User: The target is a bacterial 4-oxalocrotonate tautomerase domain-containing protein.

Target sequence: MPFIHIKSLPFEQPRDISEILQRITEDFSNVSGIDKQHITVTWDLLSAGHYAVAGEVSEFQPESAHPLLVEMLLPDFNSREAIGEYIKAVAESLSRHAQIPINNLFVNCHLARSGQVFDAGEMVHW

Starting nanobody, numbered sequentially: DVQLQASGGGSVQAGGSLRLSCVASQNVSTFYFMGWYRQVPGSQRERVALIAARTTKYAGSVEGRFTISRDNAKNSIYLQMNNLKPEDSAVYYCRAYDGKYYWGQGTQVTVSS

Here is the predicted structure of the unmutated complex.
């Protein structure tokens, strides 16, 4: 952790998703001070038409109306202020490297409780 | 393998101060979090303080009196313990997590009334 999960429709004008994931990792590490070895970023491409907003579907990722959906998972030892900074760091990095208007992103953060994480063969307590 | 060396324990009168140090054999910036724990004989280890990138946390019994800090250049974390009380007497351990847990050897803190 942190875990950062991105969902979008396919892009009509292709993006180098692998490079974007690498850039987000670097940007987040620089802003947060968290070593990049602890950062996981994934990007799920939804099938064309498998994303409705207000009942409207689209084949390709538009610049508006269908925000990229981002879910983050962080430990609950993080302060509200730090979480806010981390959310902004992800949104700004994703907008810049994916060339998506920042107003077409939705970022939410979930907190994991101590003792409710299994990682590298062990239960994690903080 | 990762080694943590805790030091700075000793004897002090109530109201006094001590500073504990924990030196790691690797760059402390690579750990996701580090912390200090303490144990009295016959009890489980309890968390005293935790430090992560932009966050510190404290046990309620030490908040306002103890301060955890990190010095990346010296591969160290510290615990500044002020206004010590007899109930703070324990063996203090540093801990680190990078996907595995590492424990330092303990350092004894004794606070006399």
């Amino acid at each position: 952790m942190p875990f950062i999960h991105i969902k979008s429709l396919p892009f009509e004008q292709p993006r180098d998703i692998s490079e974007i994931l690498q850039r987000i990792t670097e940007d987040f590490s620089n802003v947060s001070g968290i070593d990049k070895q602890h950062i996981t970023v994934t990007w799920d491409l939804l099938s064309a038409g498998h994303y409705a907003v207000a009942g409207e579907v689209s084949e390709f990722q538009p610049e508006s109306a269908h925000p990229l959906l981002v879910e983050m998972l962080l430990p609950d030892f993080n302060s509200r202020e730090a979480i806010g900074e981390y959310i902004k760091a992800v949104a700004e990095s994703l907008s810049r490297h994916a060339q998506i208007p920042i107003n077409n992103l939705f970022v939410n953060c979930h907190l994991a409780r101590s003792g409710q994480v299994f990682d590298a063969g062990e239960m994690v307590h903080w | 393998d990762v080694q943590l060396q805790a030091s700075g324990g000793g004897s002090v009168q109530a109201g006094g101060s001590l500073r504990l140090s924990c030196v790691a054999s690797q760059n402390v910036s690579t750990f996701y979090f580090m912390g200090w724990y303490r144990q009295v004989p016959g009890s489980q280890r309890e968390r005293v303080a935790l430090i992560a990138a932009r966050t510190t946390k404290y046990a309620g019994s030490v908040e306002g009196r103890f301060t955890i800090s990190r010095d990346n250049a010296k591969n160290s974390i510290y615990l500044q313990m002020n206004n010590l009380k007899p109930e703070d007497s324990a063996v203090y351990y540093c801990r680190a997590y990078d996907g595995k847990y590492y424990w330092g050897q303990g350092t004894q803190v004794t606070v006399s009334s």

Reply: Every structure and change in binding described here is predicted, not measured.

User: The binder's L50, in CDR2, rests against target F77 and W126, while G99 in CDR3 grazes target A120. Is binding better after L50G+G99D, or not?

Reply: It's predicted to be far worse, so the starting design remains the current lead. No reliable docking arrangement emerges. Glycine may leave the target's aromatic rings uncovered, or aspartate may fit poorly in CDR3, but the effects can't be separated.

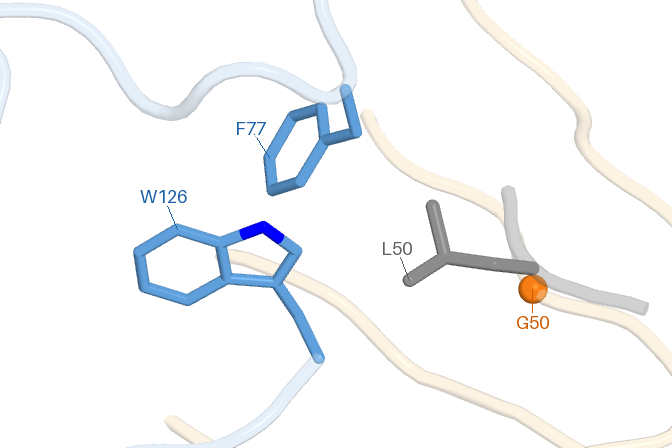
L50G beside target F77 and W126, with the old side chain gray, the new one orange and target residues blue. Only one of the repeated predictions is pictured each time, with dashes for its possible hydrogen bonds; the text goes by what most predictions agree on, which may be fewer bonds.

User: Binder S29 brushes target D35, and binder Y97 hydrogen-bonds to target D119 and leans on V124. Would S29T+Y97I bind more weakly than the current lead, or more strongly?

Reply: More weakly, the prediction says. T29 keeps the same faint contact, but I97 finds no lasting partner. Binder Y101 picks up target E122, apparently too little to compensate. Losing the tyrosine's contacts is a plausible cause, though neither replacement is isolated.

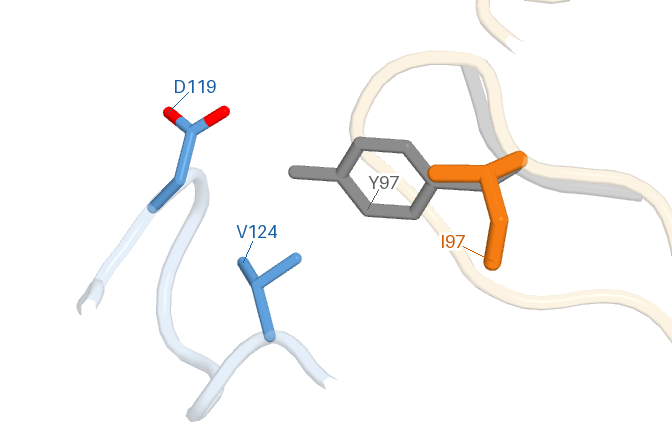
Y97I with target D119 and V124.

User: Binder Y32, in CDR1, nestles among target M1, P2, I34, H38, P75 and F77. It hydrogen-bonds to M1's backbone and, through its own backbone, to H38. After Y32F+Y97H, which also alters the partner of target D119 and V124, does the nanobody bind more or less avidly?

Reply: Apparently neither; computed binding looks unchanged, and the mutant isn't kept. F32 retains target M1, H38, P75 and F77, while H97 retains V124. The hydrogen bonds at both positions disappear, suggesting that ring packing matters more here than the tyrosine hydroxyls.

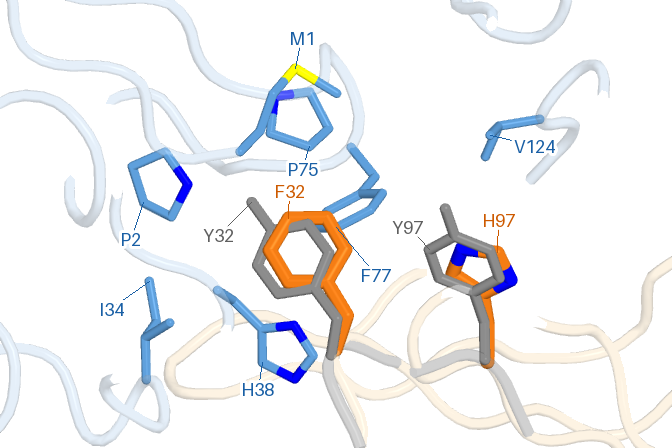
Y32F+Y97H among target M1, H38, P75, F77 and V124.

User: Binder F31 skims target H38, and binder A53 sits against target G33 and I34. Predict the consequence of F31Y+A53G for target engagement.

Reply: Stronger engagement is expected, and this becomes the current lead. Y31 still only skims H38, and G53 lies lightly along target S32, G33 and I34.

Binder R54 gains hydrogen bonds to the target backbone at N30 and S32, giving up its salt bridge to E85 and its packing against Y86. Binder T55 now hydrogen-bonds to that Y86, and binder Y32 loses target F77. Removing the alanine methyl may let CDR2 settle against the target backbone, although F31Y could contribute.

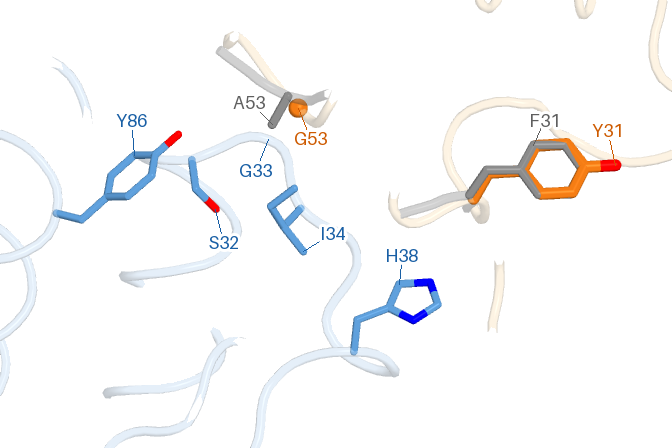
F31Y+A53G with target S32, G33, I34, H38 and Y86.

User: Binder Y32 still contacts target M1, P2, I34, H38 and P75. Binder Y101 lies against target V124 and hydrogen-bonds to the backbone of M123 and H125. Does binding survive Y32N+Y101W intact?

Reply: No, predicted binding weakens sharply, and both replacements are dropped. There is no dependable complex to inspect. Asparagine is probably too small and polar to stand in for the ring, and the bulky tryptophan may add trouble of its own.

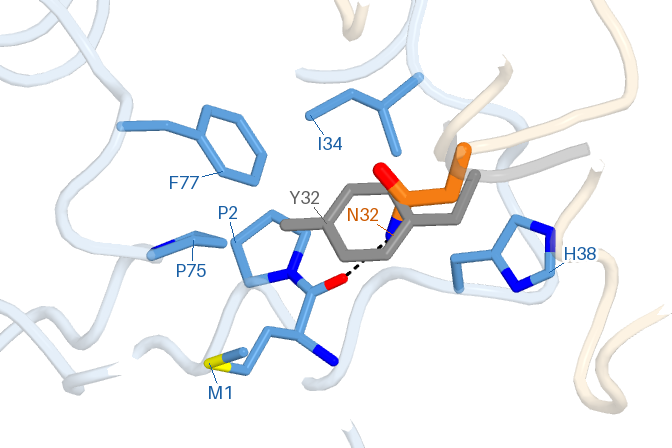
Y32N with target M1, P2, I34, H38, P75 and F77.

User: Binder G53 has only glancing contact with target S32, G33 and I34. In which direction does G53S push binding?

Reply: Downward, as modelled, so glycine stays. Serine hydrogen-bonds to the backbone of target S32, but binder R54 loses its bonds to target N30 and S32 and returns to E85 and Y86. Binder Y32 regains target F77 while losing its backbone bond to H38. Even a small side chain here seems to disturb the backbone fit, at a cost its own hydrogen bond doesn't repay.

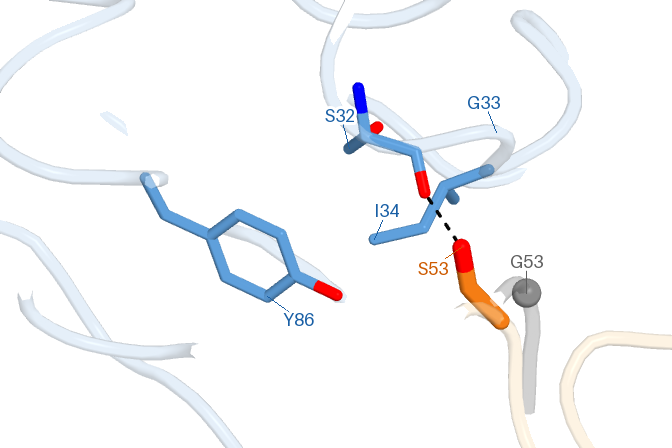
G53S beside target S32, G33, I34 and Y86.

User: Binder D98 just reaches target H38, part of the patch around binder Y32. Is binding better after Y32W+D98E, or not?

Reply: No, it's computed to be worse, and the current lead stands. W32 hydrogen-bonds to target M1's backbone and contacts M1, H38, P75 and V124, but no longer P2 or I34. E98 hydrogen-bonds to target H38, and binder F33, R54 and T55 also gain contacts. Those gains don't explain the decline; perhaps the larger ring fits the patch less well.

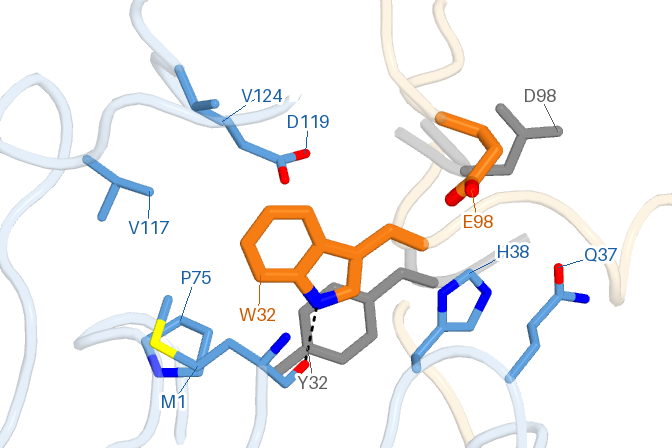
Y32W+D98E with target M1, H38, P75 and V124.

User: Binder Y101, in CDR3, contacts target V124 and the backbone on either side. Would the Y101E mutant bind more weakly than the current lead, or more strongly?

Reply: Probably neither; the predictions are roughly equal, and the current lead is retained. E101 has no persistent contact with the target. The tyrosine's interactions therefore seem to bring little net benefit, as can happen when hydrogen bonds merely replace those made with water.

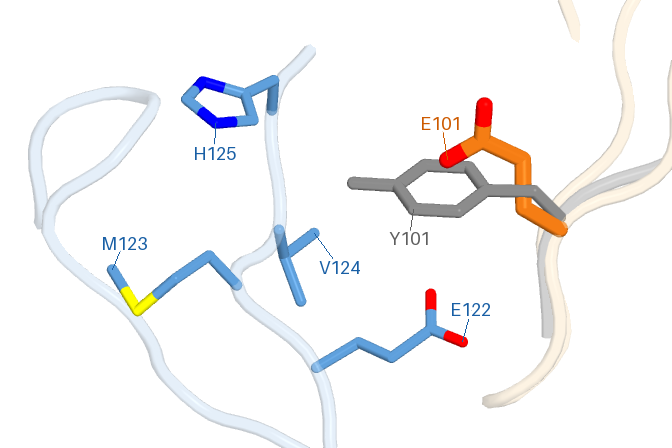
Y101E near target E122, M123, V124 and H125.

User: Binder A52 touches target F77, and binder T55 hydrogen-bonds to target Y86. After A52G+T55F, does the nanobody bind more or less avidly?

Reply: Far less avidly, according to the prediction, so neither is kept. The mutant has no convincing bound arrangement. Glycine removes a methyl from beside F77 and may loosen CDR2, while phenylalanine may be too large for the threonine's space. Either could be responsible.

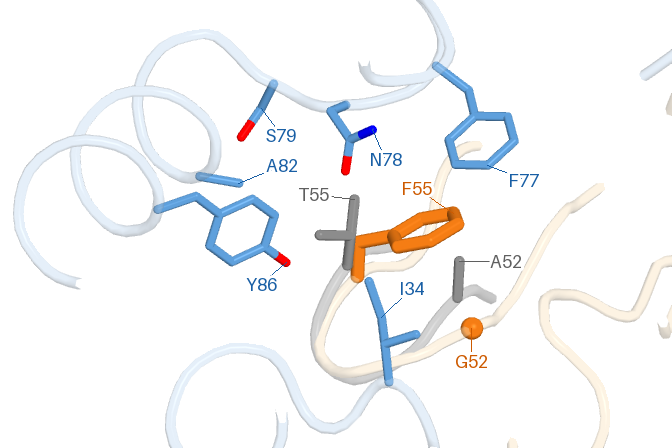
A52G+T55F with target I34, F77, N78 and Y86.

User: Binder Y31 grazes target H38, while binder Y97 engages target D119 and V124. Predict the consequence of Y31N+Y97T for target engagement.

Reply: Much weaker engagement is expected, and the mutant is set aside. Its placement is too uncertain to assign contacts. Both isoleucine and threonine at 97 appear in losing mutants, whereas histidine is tolerated. That hints at a need for a ring, though each comes with another replacement.

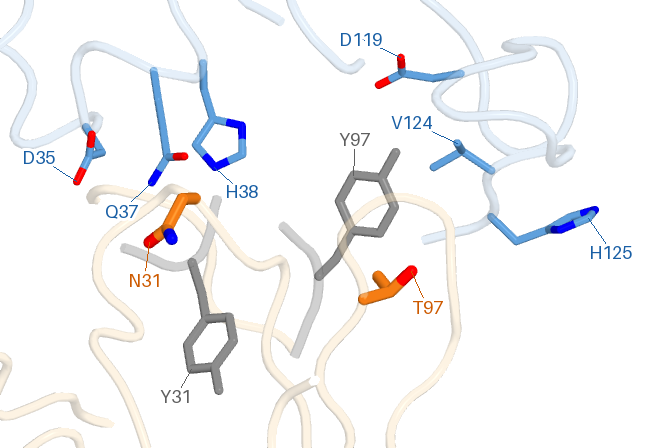
Y31N+Y97T with target H38, D119 and V124.

User: Binder Y32 occupies the patch of target M1, P2, I34, H38 and P75, and binder G99 brushes target A120. Does binding survive Y32E+G99A intact?

Reply: No, modelled binding weakens, leaving the current lead in place. A99 still only brushes A120. E32 hydrogen-bonds with target M1 and H38 but packs against H38 alone, and it sits near the negatively charged target D119, which loses its bond to binder Y97. Lost nonpolar packing and charge repulsion probably outweigh new CDR2 contacts with target S32 and N78.

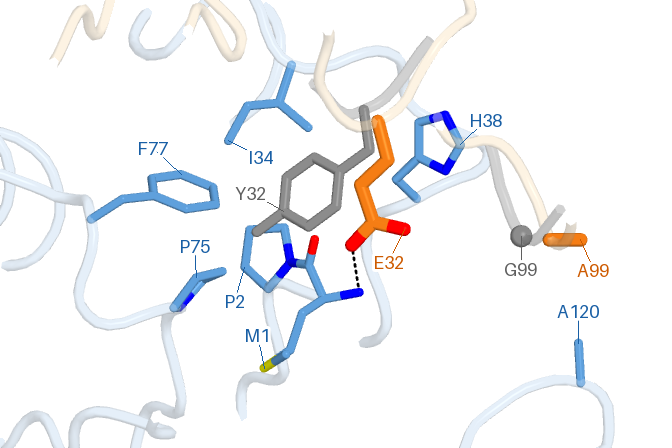
Y32E+G99A with target M1, P2, I34, H38, P75 and A120.

User: Binder L50 leans on target F77, and binder R54 hydrogen-bonds to the target backbone at N30, V31 and S32. In which direction does L50F+R54H push binding?

Reply: Downward in the prediction, so the pair is discarded. F50 reaches target F77 and W126, but binder R47 stops packing against W126. H54 keeps the bonds to target V31 and S32 and rests against S32 and G33, but loses N30. The larger ring at 50 may displace R47, and histidine lacks arginine's reach; which matters more is unclear.

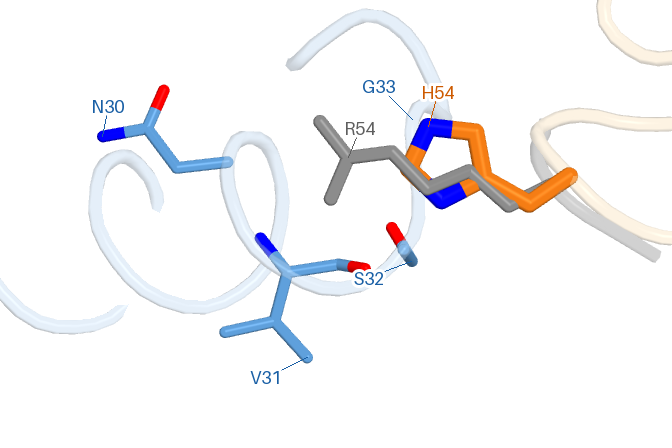
R54H along target N30, V31, S32 and G33.

User: Return to binder Y101, with its contacts to target M123, V124 and H125. Is binding better after Y101S, or not?

Reply: Better, yes, by prediction, and Y101S joins the current lead. Serine makes no stable target contact, so the contacts don't explain the gain. A small polar residue may simply be easier to accommodate here. With glutamate, the extra length or the charge near target E122 could cancel that advantage.

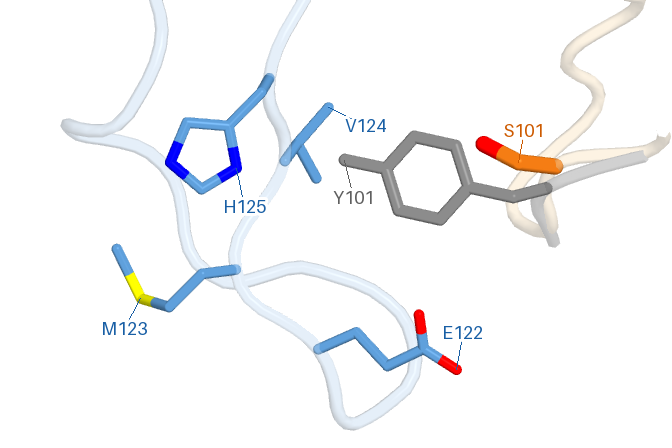
Y101S near target E122, M123, V124 and H125.

User: Binder T55 hydrogen-bonds to target Y86, and binder K57 lies against target F77. After T55V+K57D, does the nanobody bind more or less avidly?

Reply: More avidly, the modelling suggests, and both replacements enter the current lead. V55 gives up Y86 to pack against F77, which D57 also touches. Valine has nearly threonine's shape, with a methyl in place of the hydroxyl, so it may suit this aromatic surface better. The shorter side chain and reversed charge at 57 could also contribute.

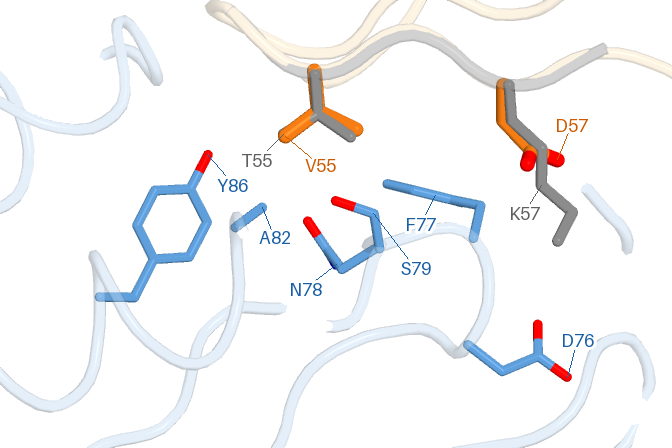
T55V+K57D with target F77, N78 and Y86.

User: Binder G53 still skims target S32, G33 and I34. Predict the consequence of G53V for target engagement.

Reply: Far weaker engagement is predicted, so G53 remains. Valine packs against target G33 and I34, but binder R54 loses its bond to target N30 and its backbone-to-backbone pairing with S32. It instead bonds to S32 another way and returns to target E85 and Y86, while binder D57 loses target F77. This echoes serine, with the branched side chain probably wedging CDR2 further out of place.

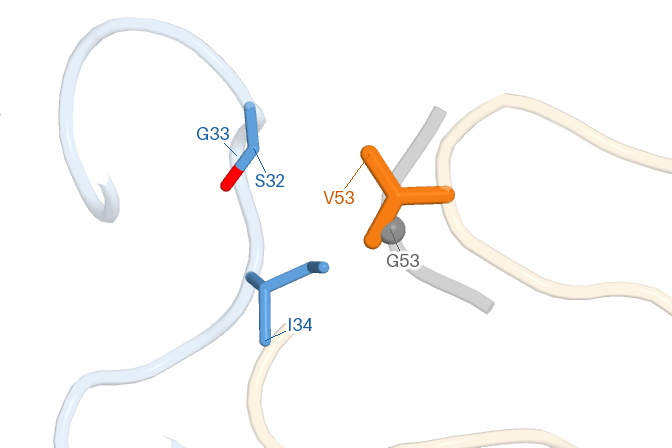
G53V beside target S32, G33 and I34.

User: The backbone of binder T30 hydrogen-bonds to target Q37 and H38, while binder R54 holds target N30, V31 and S32. Does binding survive T30S+R54V intact?

Reply: Yes, predicted binding is about the same, and the current lead doesn't change. S30 keeps the same backbone bonds. V54 loses target N30 and V31 but preserves the backbone pairing with S32 and packs against S32 and Y86. That packing may compensate for the lost bonds. The pairing alone is no guarantee, since the weaker-ranked histidine mutant has it too.

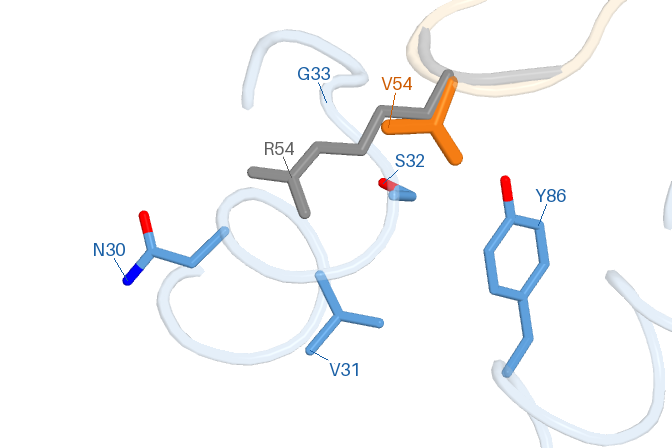
R54V with target N30, V31, S32, G33 and Y86.

User: Binder Y32 sits among target M1, P2, I34, H38 and P75. In which direction does Y32G push binding?

Reply: Downward, as computed, so tyrosine is kept. G32 retains only the backbone bond to target H38. Binder F33 loses target F77, although binder Y97 recovers a bond to target D119 that the current lead lacks. As a lone replacement, this supports the idea that the ring's packing helps hold the interface together.

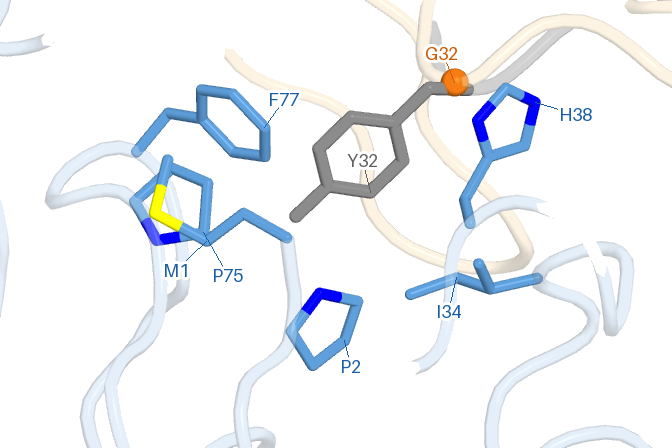
Y32G with target M1, P2, I34, H38, P75 and F77.

User: Binder T30 bonds through its backbone to target Q37 and H38, and binder Y31 grazes H38. Would T30S+Y31F bind more weakly than the current lead, or more strongly?

Reply: Probably neither; predicted binding is roughly equal, and the pair isn't adopted. Both positions keep their contacts, which apparently need neither the threonine methyl nor the tyrosine hydroxyl. Since restoring F31 costs nothing evident here, A53G is the likelier source of the gain from F31Y+A53G.

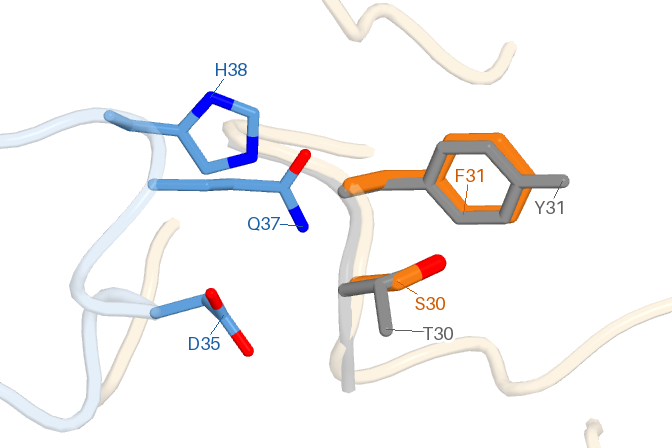
T30S+Y31F near target D35, Q37 and H38.

User: Which design comes out best overall?

Reply: The one carrying F31Y+A53G+T55V+K57D+Y101S. It is predicted to bind far better than the starting nanobody, with a confidently modelled interface.

Final sequence: DVQLQASGGGSVQAGGSLRLSCVASQNVSTYYFMGWYRQVPGSQRERVALIAGRVTDYAGSVEGRFTISRDNAKNSIYLQMNNLKPEDSAVYYCRAYDGKSYWGQGTQVTVSS

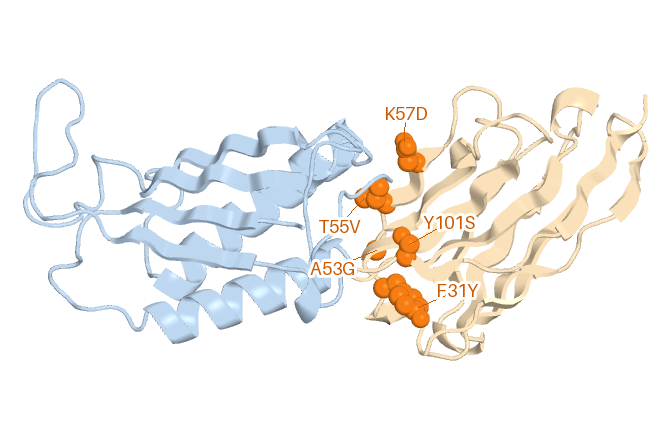
The whole final complex, with the target pale blue, the binder pale orange and side chains that differ from the start as orange spheres.

User: What does this target want from a binder?

Reply: The predictions favor a tyrosine-sized ring at binder position 32, against target M1, P2, I34, H38 and P75; phenylalanine also appears acceptable. They favor mostly nonpolar cover for target F77, supplied by binder F33, L50, A52 and V55, with D57 alongside. At the target's C-terminal end, binder F33 and R47 hold W126, binder R95 bonds to H125's backbone, and a ring at binder 97 meets V124. Positions 33, 47 and 95 are never varied, so their roles rest on contacts alone.

In CDR2, the predictions favor glycine at 53, which seems to let the backbone at 54 pair with target S32. Arginine or valine can serve at 54. Serine is preferred at binder 101, and 30 and 31 tolerate conservative replacements.

The clearest things to avoid are a side chain at 53 and removal of the ring at 32. Paired replacements also caution against tryptophan, asparagine or glutamate at 32, glycine at 50 or 52, phenylalanine at 50 or 55, histidine at 54, and losing the ring at 97.